# Designing a minibinder against a Nostocales DNA-binding protein

A tyrosine projecting from a loop was the landmark of this site on a DNA-binding protein from Nostocales. Beside it lay a glutamate, a long loop and a hydrophobic helical patch, which the 68-residue starting minibinder covered with two helices and the loop between them. All structures and binding effects here came from computation, not measurement.

Target sequence: MKASNSSRGLDLDSPGLFCSSYVTKSELARILNVARSTLVSWDGIALYRIDSYRQAYPVKADGSTDRSCPLSPYQSWVLSRVGRVMQNLKSAERVKNYIKKYPQEFSLAKFQAQFNQVTRGNAA

Starting binder: MSEEEERNLRYAKAFLRRYLNGRAEREQLPIIEFFKPYIEAVPKDKSSPLYREVRELYEEIIERLRRQ

Each mutant was made from the parent sequence, meaning the best design up to that point. Substitutions always refer to the binder.

## Helix 1 and the connecting loop

R7E/R18K changed two arginines in helix 1. R7 had a hydrogen bond to target S21 and a salt bridge to target E27. R18 lay against target P58, S68 and C69, with a salt bridge to D66 and hydrogen bonds to S68. Computed binding went down, and the mutant could not be placed reliably. A glutamate might have repelled target E27, and lysine offers fewer hydrogen bonds than arginine, but the two effects were not separated.

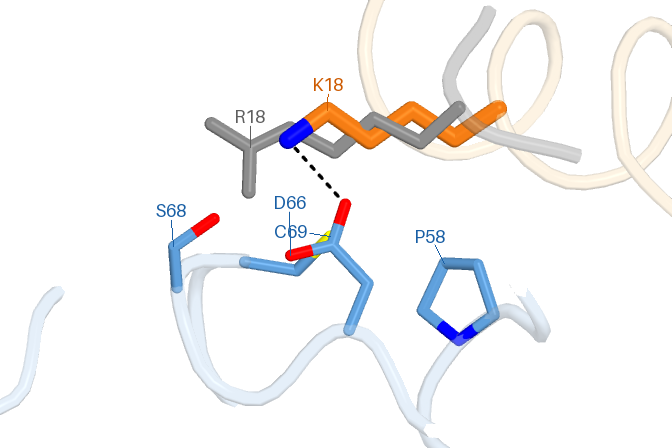
R18K near target P58, D66, S68 and C69, with the old side chain in gray, the new one in orange and target residues in blue. Only one of the repeated predictions is pictured each time, with dashes for its possible hydrogen bonds; a bond that most other predictions lack is treated as absent in the text.

Y11K/E25G replaced a helix 1 tyrosine that touched target Y22, T24 and P70 and hydrogen-bonded to target E27, along with a loop glutamate resting on target V59. Predicted binding was about the same, and the parent sequence was kept. K11 formed a salt bridge with target E27 while binder R7 lost its own, and G25 made no lasting contact. Binder A12 left target Y22, but F35 reached it and Y38 reached target S20, so gains and losses may have cancelled.

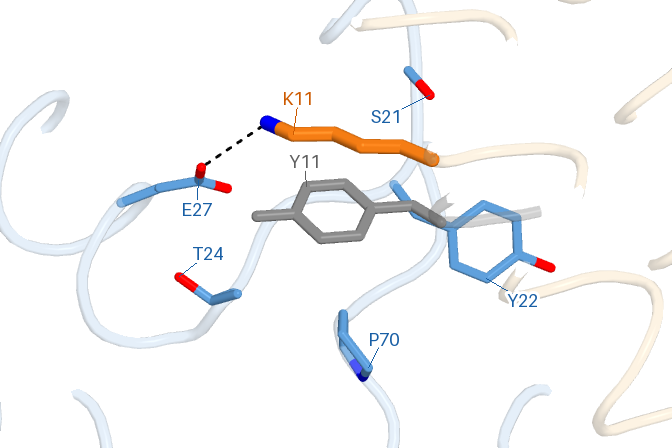
Y11K among target S21, Y22, T24, E27 and P70.

In the connecting loop, G22A/R23K altered a glycine that grazed target V59, K60 and A61, and an arginine that touched V59, A61 and G63 and shared a backbone hydrogen bond with V59. Predicted binding was weaker, with no dependable model of the complex. Lysine can make the same backbone bond, so the cause may have been a loop shape that needed glycine or the loss of arginine's packing.

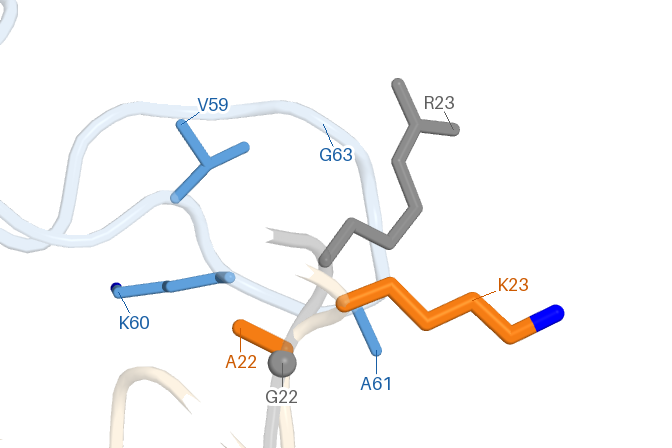
G22A/R23K laid onto the parent's pose, beside target V59, K60, A61 and G63.

F15V/R23E changed that arginine together with F15, whose ring extended from helix 1 to target Y22, P58 and C69. Computed binding fell, and no clear binding position emerged. Valine is short and a poor helix former, so it may have left this hollow underfilled, though the charge reversal in the loop could also have been responsible.

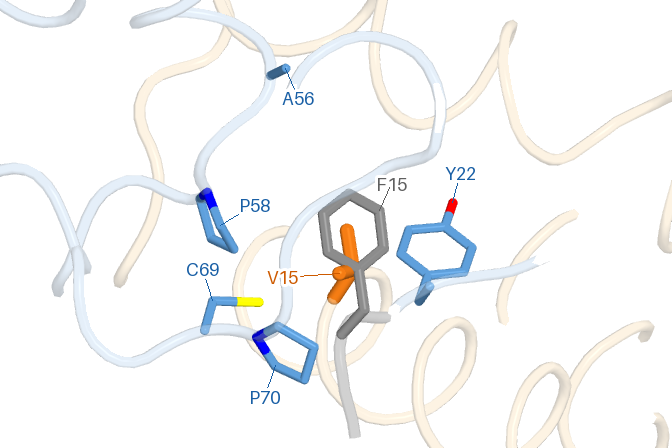
F15V laid onto the parent's pose, with target Y22, A56, P58, C69 and P70.

F15L exchanged the same ring, between target Y22, P58 and C69, for leucine. Computed binding went up sharply, and this mutant became the parent sequence. L15 kept all three partners, while binder Y19 gained packing against target Y57 and binder A12 lost contact with Y22. Leucine probably filled the hollow with less bulk than a rigid ring, letting its neighbors settle against the target.

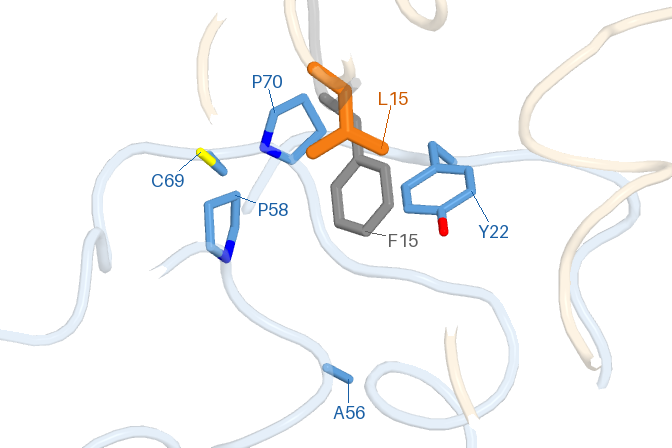
F15L among target Y22, A56, P58, C69 and P70.

N21Q/R23D involved the end of helix 1, where N21 only brushed target A61, and the loop, where R23 touched A61 and bonded to the backbone of target V59. Predicted binding was much weaker, and the binder's placement became uncertain. A short, acidic aspartate might have upset the backbone pairing, although a contribution from the glutamine could not be excluded.

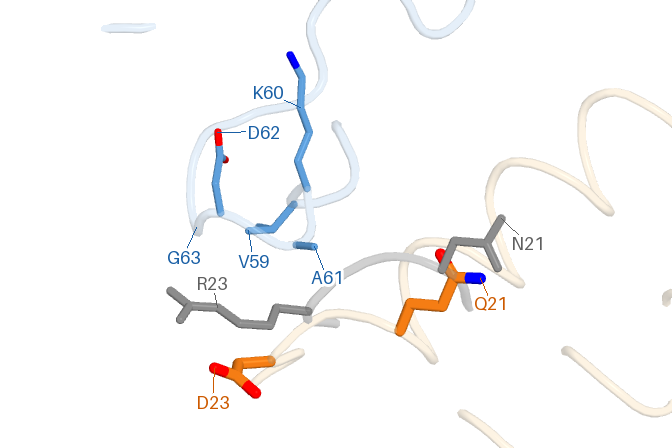
N21Q/R23D beside the target loop from V59 to G63.

## Helix 2 and the hydrophobic contacts

E27F/F35W put larger aromatic groups at two helix 2 positions. The binder's E27 had rested on target Q55, and F35 on target S72, P73 and Y74. Computed binding dropped steeply, leaving no trustworthy complex to inspect. Tryptophan may have been too large for its space, or phenylalanine unsuited to the polar surroundings of position 27.

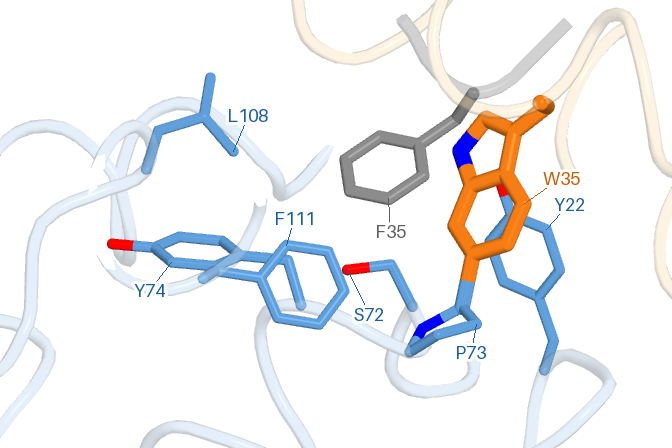
F35W with target Y22, S72, P73, Y74, L108 and F111.

E27L changed only the binder glutamate that lay against target Q55. Predicted binding was far weaker, and no convincing arrangement was found. That modest contact did not explain so large an effect. Possibly the negative charge was useful near target R54, or a hydrophobic side chain here disturbed the start of helix 2.

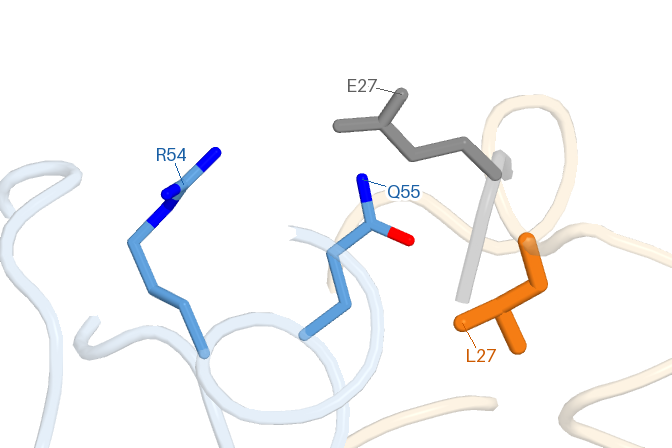
Binder E27L beside target R54 and Q55.

L15Y/F35V enlarged the leucine touching target Y22, P58 and C69 and shrank the phenylalanine touching target S72, P73 and Y74. The pair sent computed binding down a long way, without a reliable pose. Tyrosine could have crowded the hollow and brought a hydroxyl into it, while valine could have left a gap beneath helix 2.

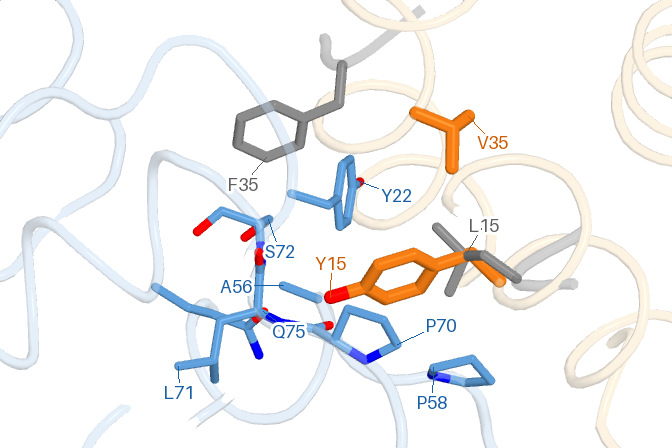
L15Y/F35V laid onto the parent's pose, near target Y22, A56, P58, P70 and S72.

In P30T/Y38E, both in helix 2, the proline had no regular partner on the target, whereas the tyrosine lay against target S20, Y22 and P73. Predicted binding weakened greatly, and the new contacts could not be established. Trading an aromatic surface for a charge seemed the likelier cause, but removing proline might also have reshaped the helix.

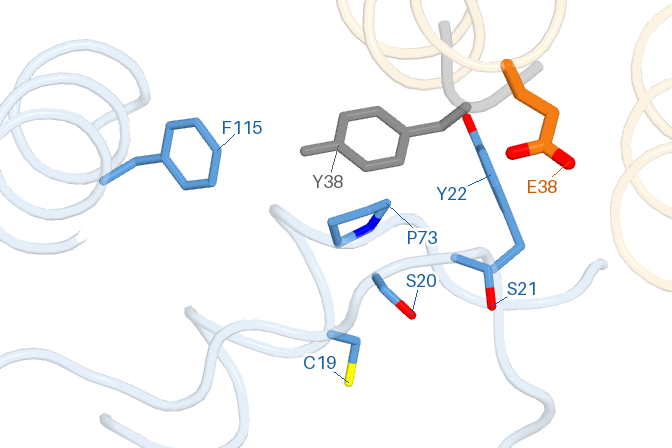
Y38E laid onto the parent's pose, near target S20, Y22, P73 and F115.

## Polar contacts along the target's loops

Y11N shortened the helix 1 tyrosine, which in this parent sequence touched target T24 and hydrogen-bonded to target E27. Computed binding went down substantially. N11 bonded to the backbone of target Y22 and packed against Y22 and P70, but it made no bond to E27, and binder F35 lost contact with target Y74. Tyrosine and lysine had both engaged E27, so losing that link may have mattered.

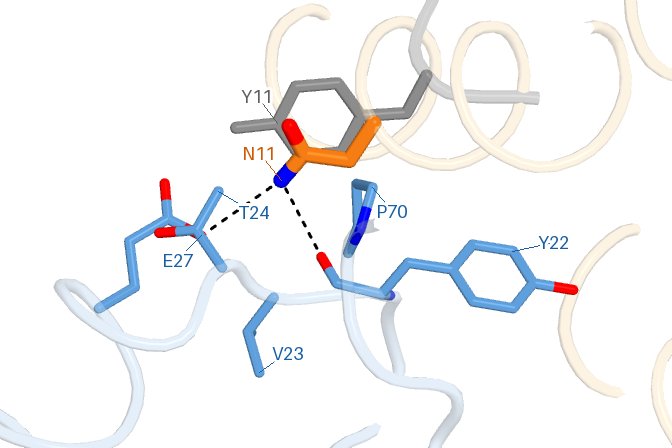
Y11N with target Y22, V23, T24, E27 and P70.

N21E added a negative charge where asparagine had only skimmed target A61. Predicted binding was weaker. E21 made the same marginal contact, so the contacts offered no explanation, although an effect of charge on the end of helix 1 was conceivable.

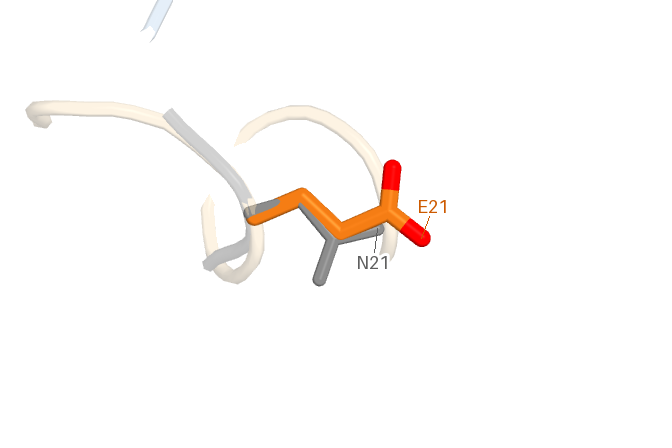
N21E, with no target residue close enough to be drawn.

R18E/Q28V replaced the arginine that packed on target P58 and C69, paired with D66 and hydrogen-bonded to S68. It also removed a helix 2 glutamine that bonded to the backbone of target Q55 and Y57. Computed binding declined, and the binder adopted a different pose. E18 now touched target S21 and Y22 and bonded to the Y22 backbone, while V28 had no stable contact. Repulsion from D66 and valine's lack of a polar group could each have loosened the original arrangement.

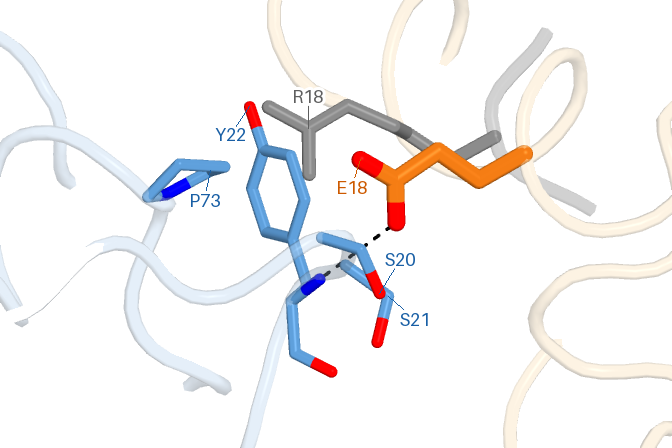
R18E with the old binder laid onto the new pose, near target S20, S21, Y22 and P73.

Q28W/F35T exchanged the same backbone-binding glutamine and the phenylalanine lying on target S72, P73 and Y74. Predicted binding was much weaker, with no well-defined complex. Tryptophan cannot both donate and accept hydrogen bonds as an amide does, and threonine offers little hydrophobic surface, so either could have dislodged helix 2.

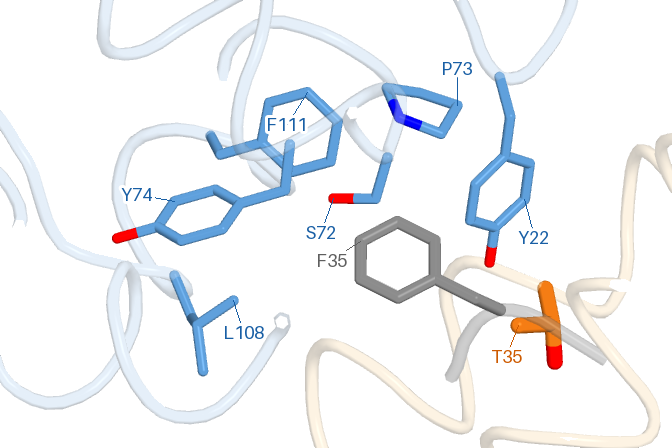
F35T with target Y22, S72, P73, Y74, L108 and F111.

Y19H/Q28V changed Q28, with its bonds to target Q55 and Y57, and a helix 1 tyrosine that bonded to the backbone of target A56 and packed against Y57 and P58. Computed binding fell heavily, and the binder could not be positioned with confidence. Both original side chains had held one short stretch of target backbone, which the replacements may have been unable to reach.

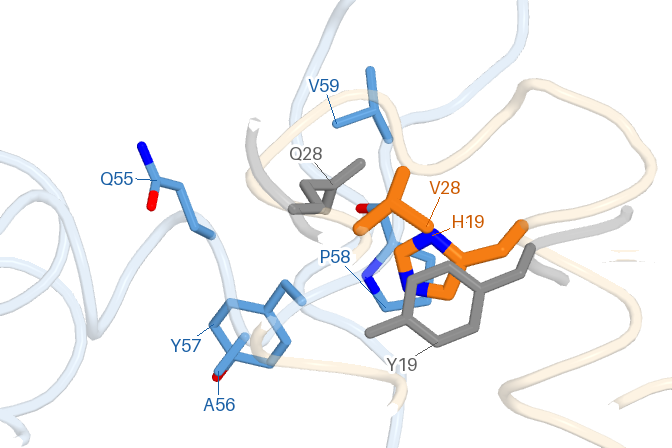
Y19H/Q28V laid onto the parent's pose, along target Q55 to V59.

Y19D changed that tyrosine alone, at its contact with target A56, Y57 and P58. The result was far weaker predicted binding and an unresolved pose. Aspartate lacks both the ring and the long reach of the hydroxyl, so packing and hydrogen bonding were probably lost together.

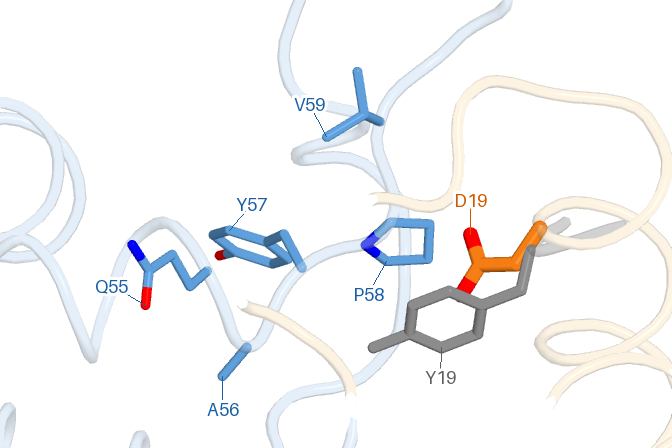
Y19D laid onto the parent's pose, along target Q55 to V59.

Y11N/E25L combined asparagine in place of the tyrosine contacting target T24 and E27 with leucine in place of a loop glutamate that had no steady contact in this parent sequence. Predicted binding was much stronger, and both substitutions joined F15L in the new parent sequence. L25 packed against target V59. N11 touched target Y22, V23 and P70 and hydrogen-bonded to both the Y22 backbone and E27. Binder N8 also gained packing and a backbone hydrogen bond at Y22, and binder R7 gained packing on E27.

Since Y11N alone had sharply lowered computed binding, E25L made the difference between the two mutants. A hydrophobic contact with V59 may have seated the binder so that the short asparagine could reach both partners. E25L was not tried alone, so whether it needed N11 remained unknown.

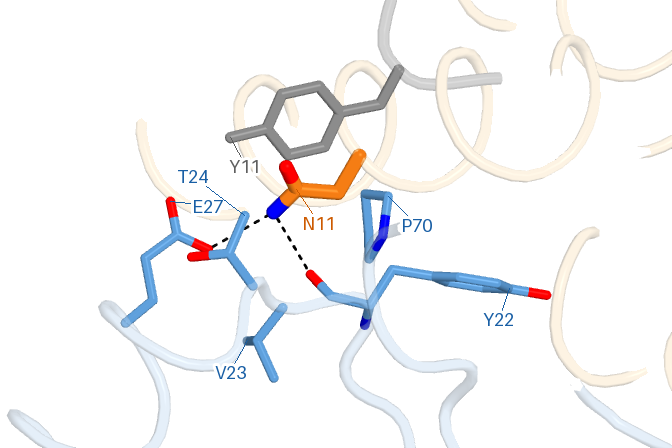
Y11N among target Y22, V23, T24, E27 and P70.

## The face and flanks of helix 2

I32M/P37E altered two helix 2 residues that had no persistent contact with the target. Computed binding went down. M32 still made no steady contact, and E37 just grazed target Q112, F115 and N116. Binder R23, E27 and F34 picked up contacts with target G63, Q55 and F115 respectively, but binder N8 and V42 both lost their hold on target Y22. The substitutions may have shifted the helices, trading contacts at Y22 for less useful ones.

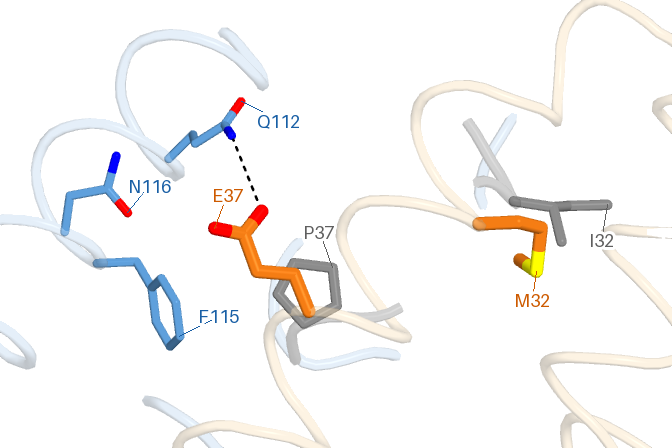
I32M/P37E with target Q112, F115 and N116.

F35V shortened the phenylalanine, which now rested on target A56 and S72. Predicted binding became far weaker, and no reliable placement remained. Valine probably could not span the distance to the target, a reading consistent with the earlier double mutants carrying valine or threonine here.

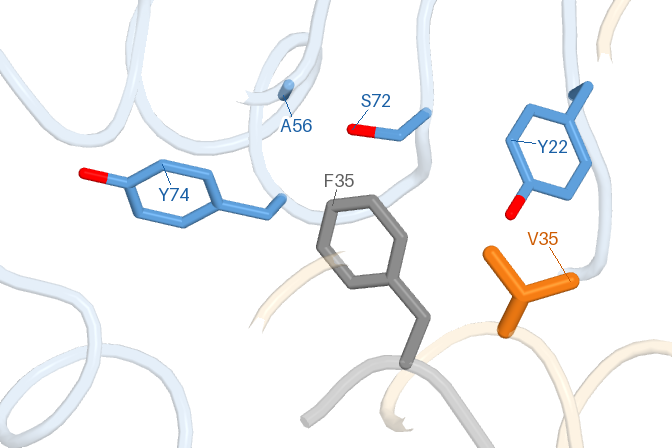
F35V near target Y22, A56, S72 and Y74.

## The interface as a whole

The best design carried Y11N/F15L/E25L. Its predicted binding was much stronger than that of the starting binder, and its interface was modelled with confidence.

Final binder: MSEEEERNLRNAKALLRRYLNGRALREQLPIIEFFKPYIEAVPKDKSSPLYREVRELYEEIIERLRRQ

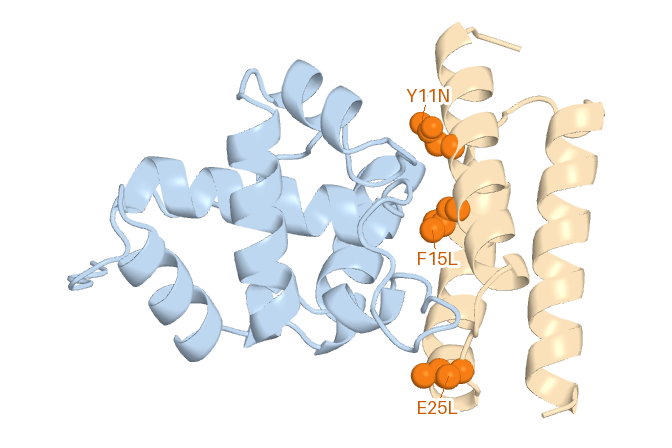
The final complex, with the target in pale blue, the binder in pale orange and the side chains that differ from the start as orange spheres.

The predictions favored a hydrophobic center of well-matched size. Leucine suited binder position 15, against target Y22, P58, C69 and S72, and phenylalanine suited position 35, against target A56 and S72. Binder I31, F34 and Y38 extended this surface over target L108, F111 and F115, though none of the three was changed on its own.

Around that center, the models preferred hydrogen bonds to the target's backbone, from the side chains of binder Y19 and Q28 and the main chain of R23. Arginines at positions 7 and 18 matched target E27 and D66. Asparagine at position 11 was favored only alongside leucine at 25, which covered target V59.

The predictions argued most directly against valine at binder position 35, aspartate at 19, leucine at 27 and, less strongly, glutamate at 21. Paired substitutions also suggested caution with R18, Q28, Y38 and the G22–R23 turn. Overall, they favored a binder that held target Y22 and the stretch from Q55 to V59 at once, with snug hydrophobic side chains between polar groups able to reach the backbone.